# Interface edits in a minibinder against a bacterial acetyltransferase

The target was a bacterial acetyltransferase, a ribosomal protein N-acetylase.

Target sequence: MVVEGAKVDIRKSNISEIRHSDIDDIIAIKNIYSQPSCYSGTLQHPFPSLQRWQKRLSDLPENFHSLVAIIDGVVAGQIGMEVMSNPRRKHVANIGMAVDEKYQGLGVGEALVKAMVELAHNWLAIRRIELEVYTDNHAAIALYKRNGFIIEGEARDYAFRGGEYVDAFIMANVKES

Starting minibinder sequence: GDEEKAELTARIRDIADRVEAHKDQDPSLGDLARILRGLARYVEAPGFNDPTLLLNLQIPVIMLEADTNGYEAAVAAAQ

Predicted complex (target, then binder):
Amino acid sequence: MVVEGAKVDIRKSNISEIRHSDIDDIIAIKNIYSQPSCYSGTLQHPFPSLQRWQKRLSDLPENFHSLVAIIDGVVAGQIGMEVMSNPRRKHVANIGMAVDEKYQGLGVGEALVKAMVELAHNWLAIRRIELEVYTDNHAAIALYKRNGFIIEGEARDYAFRGGEYVDAFIMANVKES
Amino acid sequence: GDEEKAELTARIRDIADRVEAHKDQDPSLGDLARILRGLARYVEAPGFNDPTLLLNLQIPVIMLEADTNGYEAAVAAAQ
Repeated sequence: MVVEGAKVDIRKSNISEIRHSDIDDIIAIKNIYSQPSCYSGTLQHPFPSLQRWQKRLSDLPENFHSLVAIIDGVVAGQIGMEVMSNPRRKHVANIGMAVDEKYQGLGVGEALVKAMVELAHNWLAIRRIELEVYTDNHAAIALYKRNGFIIEGEARDYAFRGGEYVDAFIMANVKES
Repeated sequence: GDEEKAELTARIRDIADRVEAHKDQDPSLGDLARILRGLARYVEAPGFNDPTLLLNLQIPVIMLEADTNGYEAAVAAAQ
């Protein structure tokens, strides 16, 4: 199923489709997130606060959107978006994505980001899309910058990775009026 | 179906046990474990029968599992 109203120009000939996830995708998505390069936290915080988890779970059907990219019938990557449940922040969403290691470097991540930004800004009335990315992930930072994300801050010792604490950038794409 | 609900419930409880094992280093993980066990009971309830809700809960649970894997890998690397 093509994402309604969001038409992404997939210039890489390998990607046949970007669509909403369905139940048949669950095993493939799980396998992607089990890969070491995909551990880096798709949520704003590795272990969100108690109150945030409670609210997220009560509102999930309306506040969560997931897209997958398909190459030759295989799920090559996934992007998820959580819309903030606070009534005064309903125009804000956070995203996280993972690309299967076998399909990295093929434009999958950029295609997913473009599709989610289009859906968020033009169909879901989201004005502000937030993300966190490790400061040493130069490829992802460049990808986000090409797609309208700006670094707004740096979270020192954001996460524990490989036995060391690592910093993350806080980036956002705010829709121009 | 009942099989998807049972599998999701088991996954949620496994994550709860794993995060609770680290509560001495981060007490909030004990609180998270308590929340996750409450979620497992919610999913088991007869009122949790919407296929869309089931799908939309499974993906965030997968993402939380990945965060748990990453945390445990980081702890192992530090030892």

All structures and binding outcomes were computed predictions, with no support from experiment.

## The third helix and its neighbours

In trial 1, changing the binder's glycine 1 to serine, proline 60 to methionine and asparagine 69 to threonine was predicted to improve binding greatly. Pro60 had touched target Phe64, whereas Met60 also reached target Trp53 and Pro61, and the binder settled differently. Position 1 stayed unengaged, and position 69 stayed against target Tyr39. Removing a proline from the third helix plausibly helped, although that edit was not isolated. All three edits were carried forward.

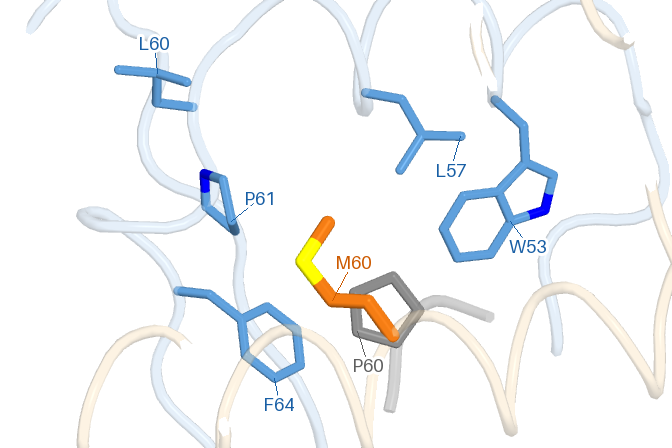
Proline 60 to methionine, with the old side chain gray, the new one orange, and target residues including Trp53, Pro61 and Phe64 blue. The close-ups each come from a single predicted structure, whose polar contacts are dashed; the discussion ignores those that don't recur across predictions.

Trial 2, aspartate 67 to phenylalanine, glycine 70 to alanine and alanine 74 to leucine, brought a large predicted loss in affinity. Asp67 had hydrogen-bonded to target Trp53, Gly70 had grazed target Tyr39, and Ala74 had rested against target Phe160 and Arg161. The variant could not be placed reliably, so crowding by the larger side chains remained a conjecture.

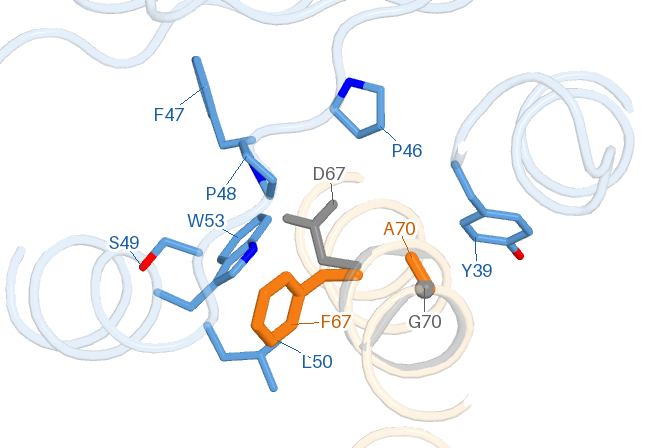
Aspartate 67 to phenylalanine and glycine 70 to alanine, overlaid on the earlier design's pose near target Tyr39, Phe47 and Trp53.

In trial 3, the predicted effect on affinity of aspartate 67 to tyrosine, tyrosine 71 to phenylalanine and alanine 74 to glutamate was detrimental. Tyr67 still met target Phe47 but lacked the hydrogen bond to target Trp53, whose indole NH suits a carboxylate partner. Phe71 left target Leu50, and Glu74 lost target Phe160 while bonding to the backbone of target Gly162. Any of these losses could have contributed.

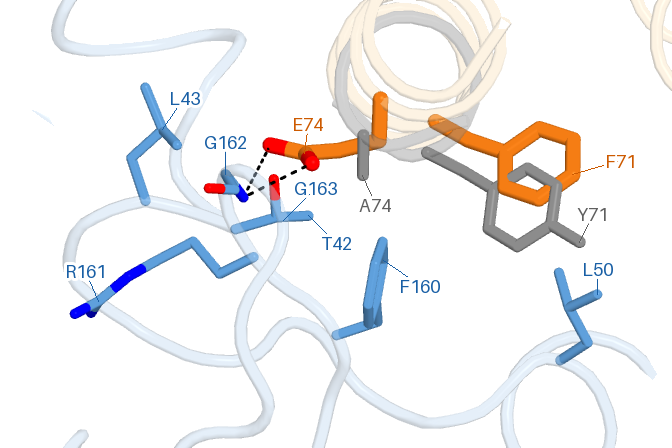
Alanine 74 to glutamate and tyrosine 71 to phenylalanine, with target Leu50, Phe160, Arg161 and Gly162.

With leucine 29 to aspartate, methionine 63 to isoleucine and alanine 77 to glutamine in trial 4, the target was predicted to be engaged far worse than by the best design so far. Ile63 retained target Tyr33 and Trp53 but missed target Phe64, suggesting that methionine's reach mattered. The charged Asp29 only brushed target Leu50, where leucine had packed, and Gln77 lost target Gly162.

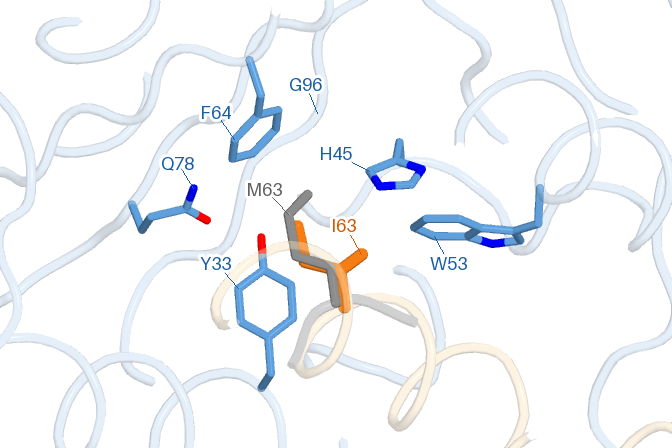
Methionine 63 to isoleucine among target Tyr33, Trp53 and Phe64.

In trial 5, leucine 36 to tyrosine and alanine 66 to leucine were predicted to impair binding severely. Leu66 added target Tyr39 to its contact with target Tyr33, but Tyr36 gave up target Leu57. The binder moved, and its Leu29 and Leu32 left target Leu50. The added bulk may have displaced helices that already fitted closely.

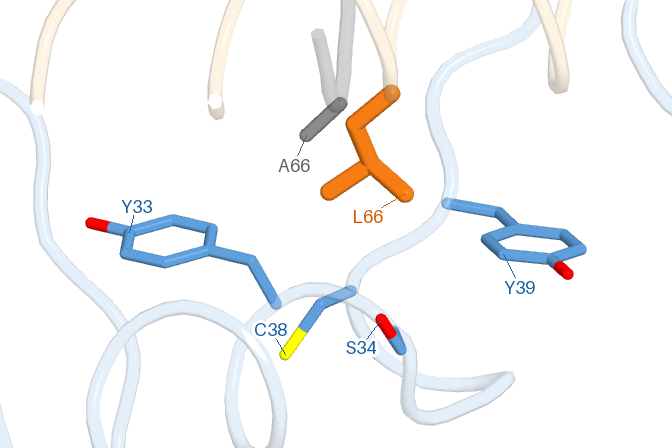
Alanine 66 to leucine beside target Tyr33 and Tyr39.

## The surface around target Phe64 and Ile29

Trial 6, asparagine 56 to valine and tyrosine 71 to tryptophan, amounted to a loss in computed affinity. Asn56 had hydrogen-bonded to the backbone of target Pro61 and Phe64, whereas valine, lacking a polar side chain, kept only the packing against the latter. Trp71 touched target Leu50 as tyrosine had, making position 56 the likelier cause.

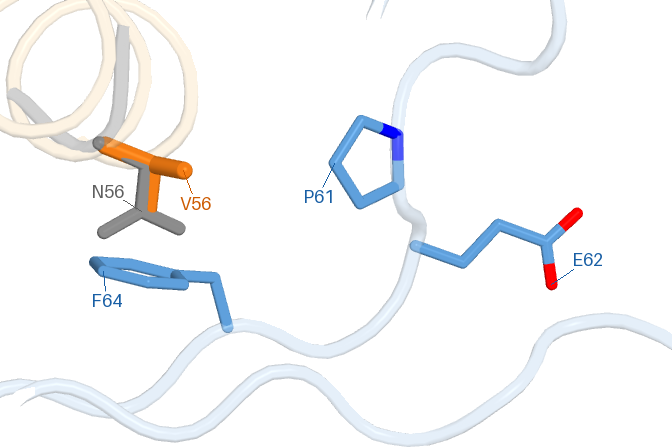
Asparagine 56 to valine near target Pro61, Glu62 and Phe64.

In trial 7, the expected effect on affinity of aspartate 31 to tyrosine and isoleucine 59 to valine was strongly detrimental. Tyr31 made fuller contact with target Gln54. Val59, however, lost target Ile26 and Ile29 while retaining target Phe64 and Ser66, so isoleucine's extra carbon appeared useful for spanning this hydrophobic patch.

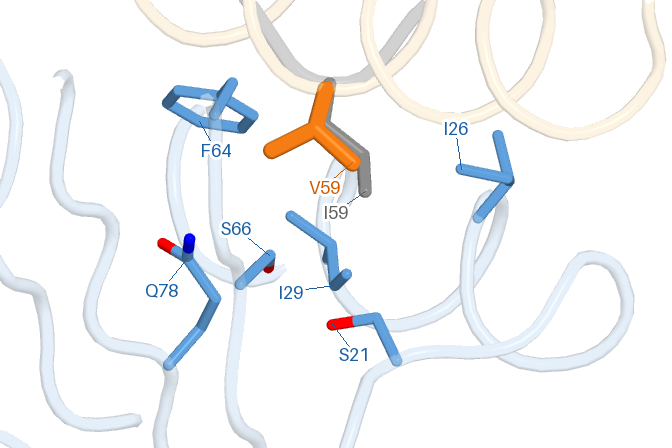
Isoleucine 59 to valine among target Ile26, Ile29, Phe64 and Ser66.

With serine 28 to asparagine and isoleucine 62 to aspartate in trial 8, modelled engagement fell far below that of the best design so far. Ile62 had lain against target Ile29, Lys30 and Tyr33. Asp62 kept only the lysine, and a new hydrogen bond to its backbone presumably could not repay the lost nonpolar contact. Asn28 also lacked serine's hydrogen bond to target Gln51.

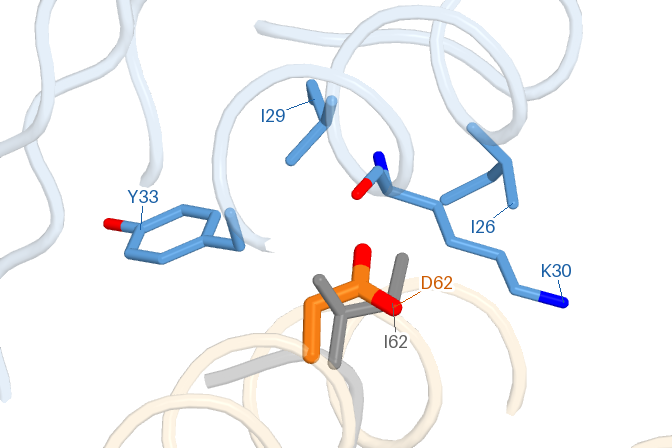
Isoleucine 62 to aspartate beside target Ile29, Lys30 and Tyr33.

In trial 9, asparagine 56 to valine and isoleucine 62 to valine were predicted to weaken binding greatly. Val62 kept the same target neighbours with a smaller side chain, while Val56 again forfeited the backbone hydrogen bonds, and the binder changed position. The parallel with trial 6 suggested a role for Asn56, although neither trial altered it alone.

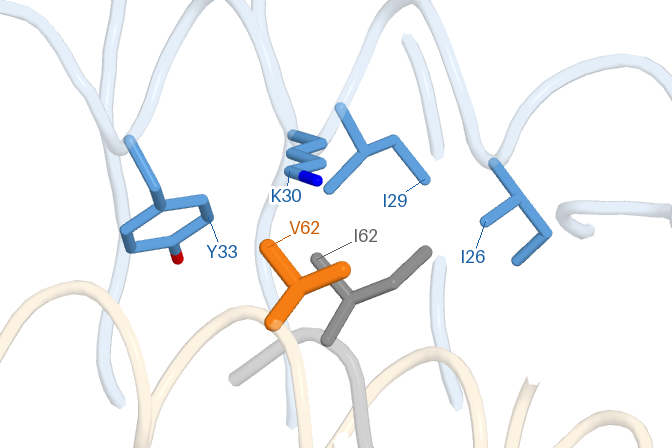
Isoleucine 62 to valine beside target Ile26, Ile29, Lys30 and Tyr33.

## The margins of the interface

Trial 10, threonine 9 to valine, aspartate 14 to glutamate and threonine 68 to valine, brought a predicted gain in affinity. Positions 9 and 14 had no lasting contact with the target, and position 68 only grazed target Leu50 before and after. These contacts did not explain the result, though better helix stability was a possibility. All three edits were carried forward.

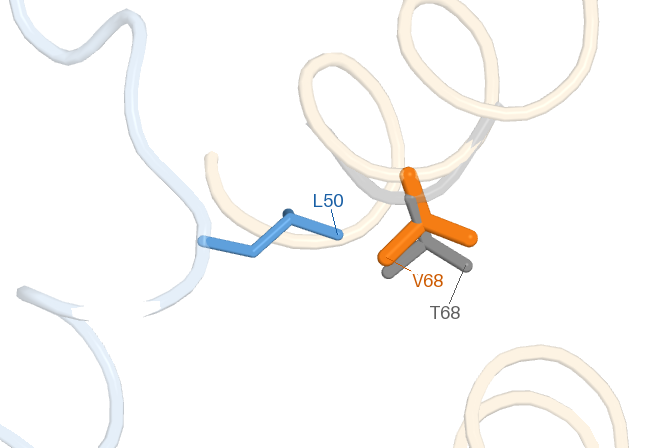
Threonine 68 to valine near target Leu50.

In trial 11, the computed effect on affinity of leucine 53 to phenylalanine, leucine 55 to glutamine and tyrosine 71 to tryptophan was severely detrimental. Gln55 traded leucine's packing against target Ile23 and Ile26 for hydrogen bonds to the backbone of target Ser21 and Ile23. As in trial 8, polar bonds seemed a poor substitute for hydrophobic contact. Phe53 gained target Leu60, while Trp71 lost target Phe160.

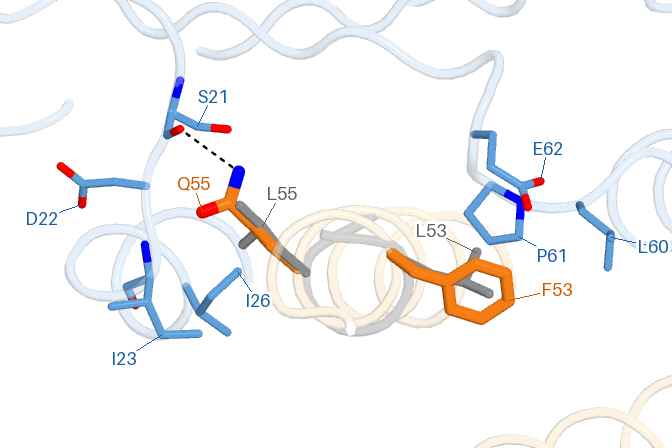
Leucine 55 to glutamine and leucine 53 to phenylalanine, with target Ser21, Ile23, Ile26, Leu60 and Pro61.

With glutamate 4 to tyrosine, leucine 64 to threonine and alanine 77 to serine in trial 12, the target was predicted to be held far less well than by the best design so far. Positions 4 and 77 kept their respective partners, target Ile23 and Gly162. The shorter, more polar Thr64 lost target Trp53, which may have prompted the accompanying shift of the binder.

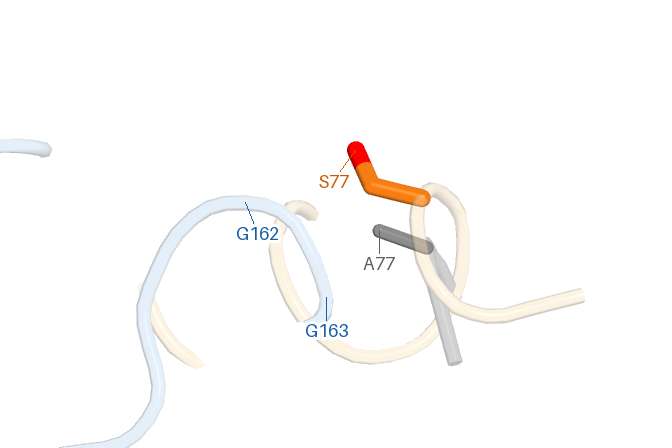
Alanine 77 to serine beside target Gly162 and Gly163.

## The target helix bearing Trp53

In trial 13, aspartate 2 to asparagine and methionine 60 to valine were predicted to improve binding. Position 2 remained out of contact. Val60 gave up target Arg56 but kept target Trp53, Pro61 and Phe64, while binder Leu53 gained target Leu60 and Glu62. A compact hydrophobic residue, free of proline's backbone constraint, may have let the helix sit more snugly. Both edits were carried forward.

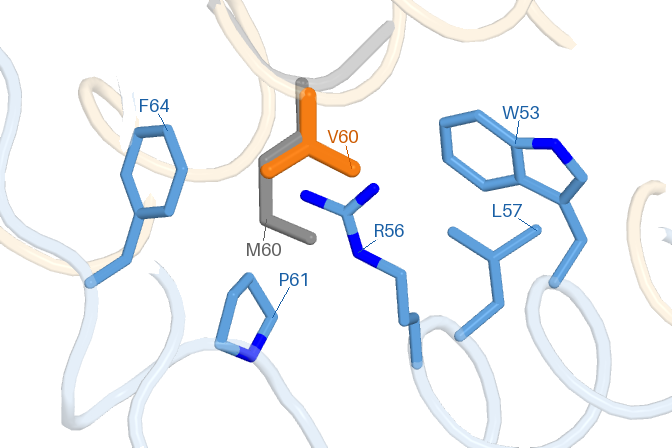
Methionine 60 to valine among target Trp53, Arg56, Pro61 and Phe64.

Trial 14, glycine 47 to glutamate, valine 60 to methionine and alanine 74 to glycine, gave a loss in modelled affinity. Met60 had the same partners as valine, but binder Leu53 lost its recent gains, consistent with trial 13. Gly74 kept the backbone hydrogen bond to target Gly163 but, lacking a methyl group, lost target Phe160 and Arg161. Position 47 stayed unengaged.

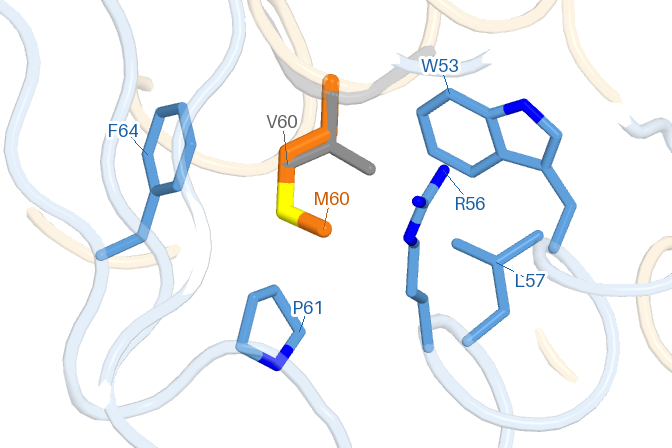
Valine 60 to methionine among target Trp53, Pro61 and Phe64.

In trial 15, isoleucine 35 to valine, glycine 38 to serine and threonine 69 to asparagine were expected to have no real effect on affinity. Val35 lost target Gln54 but retained target Leu57, position 38 made no persistent contact, and Asn69 met target Tyr39 as threonine had. These sites appeared to tolerate modest changes, and the edits were not retained.

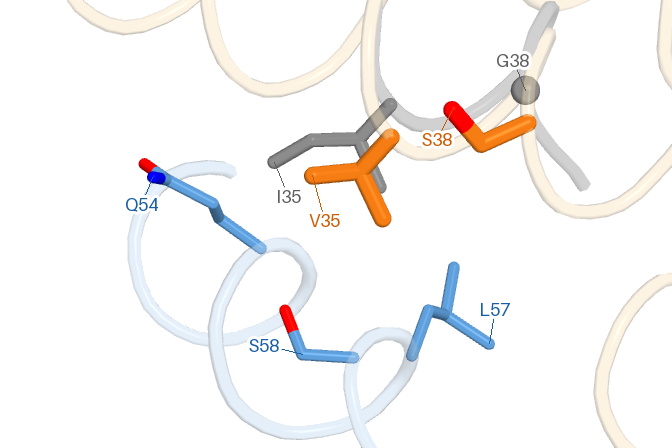
Isoleucine 35 to valine and glycine 38 to serine near target Gln54, Leu57 and Ser58.

With glutamate 4 to alanine and aspartate 67 to serine in trial 16, predicted engagement was worse than for the best design so far. Ala4 no longer reached target Ile23. Ser67 lost the hydrogen bond to target Trp53 and only skimmed target Thr42 and Gln44, suggesting that a short hydroxyl side chain could not replace the carboxylate.

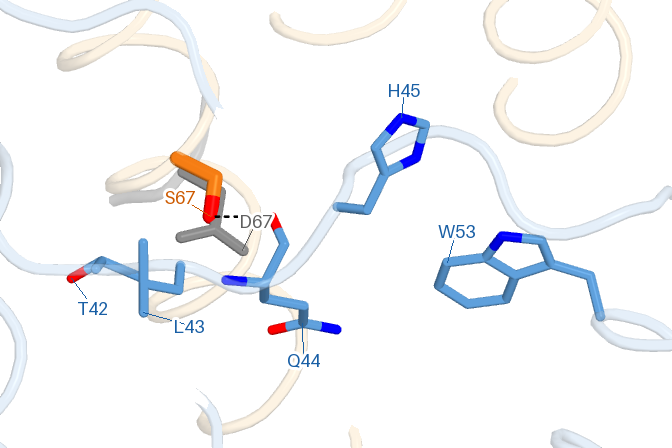
Aspartate 67 to serine near target Thr42, Gln44 and Trp53.

## The interface as a whole

The best design overall came from trial 13 and was predicted to bind far better than the start. It had accumulated Ser1, Asn2, Val9, Glu14, Val60, Val68 and Thr69.

Final sequence: SNEEKAELVARIREIADRVEAHKDQDPSLGDLARILRGLARYVEAPGFNDPTLLLNLQIVVIMLEADVTGYEAAVAAAQ

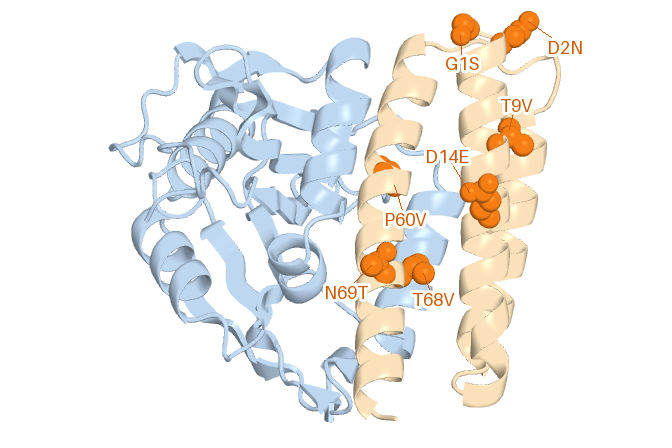
The final complex, with the target pale blue, the binder pale orange and side chains differing from the start as orange spheres.

Because edits always came in groups, preferences at single positions remained inferences. The predictions favored a hydrophobic face on the binder's third helix: Leu55, Ile59 and Ile62 over the patch formed by target Ile23, Ile26 and Ile29, with compact Val60, long Met63 and Leu64 around target Trp53. On the second helix, nonpolar Leu32 met target Leu50, and Leu36 met target Leu57.

They also favored polar side chains with specific partners, namely Asn56 for the backbone of target Pro61 and Asp67 for target Trp53. Alanine suited the close approaches, at position 66 against target Tyr33 and at positions 74 and 77 along target Phe160 to Gly163. The changes to avoid, by these predictions, were added bulk at those alanines, glycine at 74, replacement of Asn56 or Asp67, shorter or polar side chains at 55, 59 and 62 to 64, and probably proline at 60.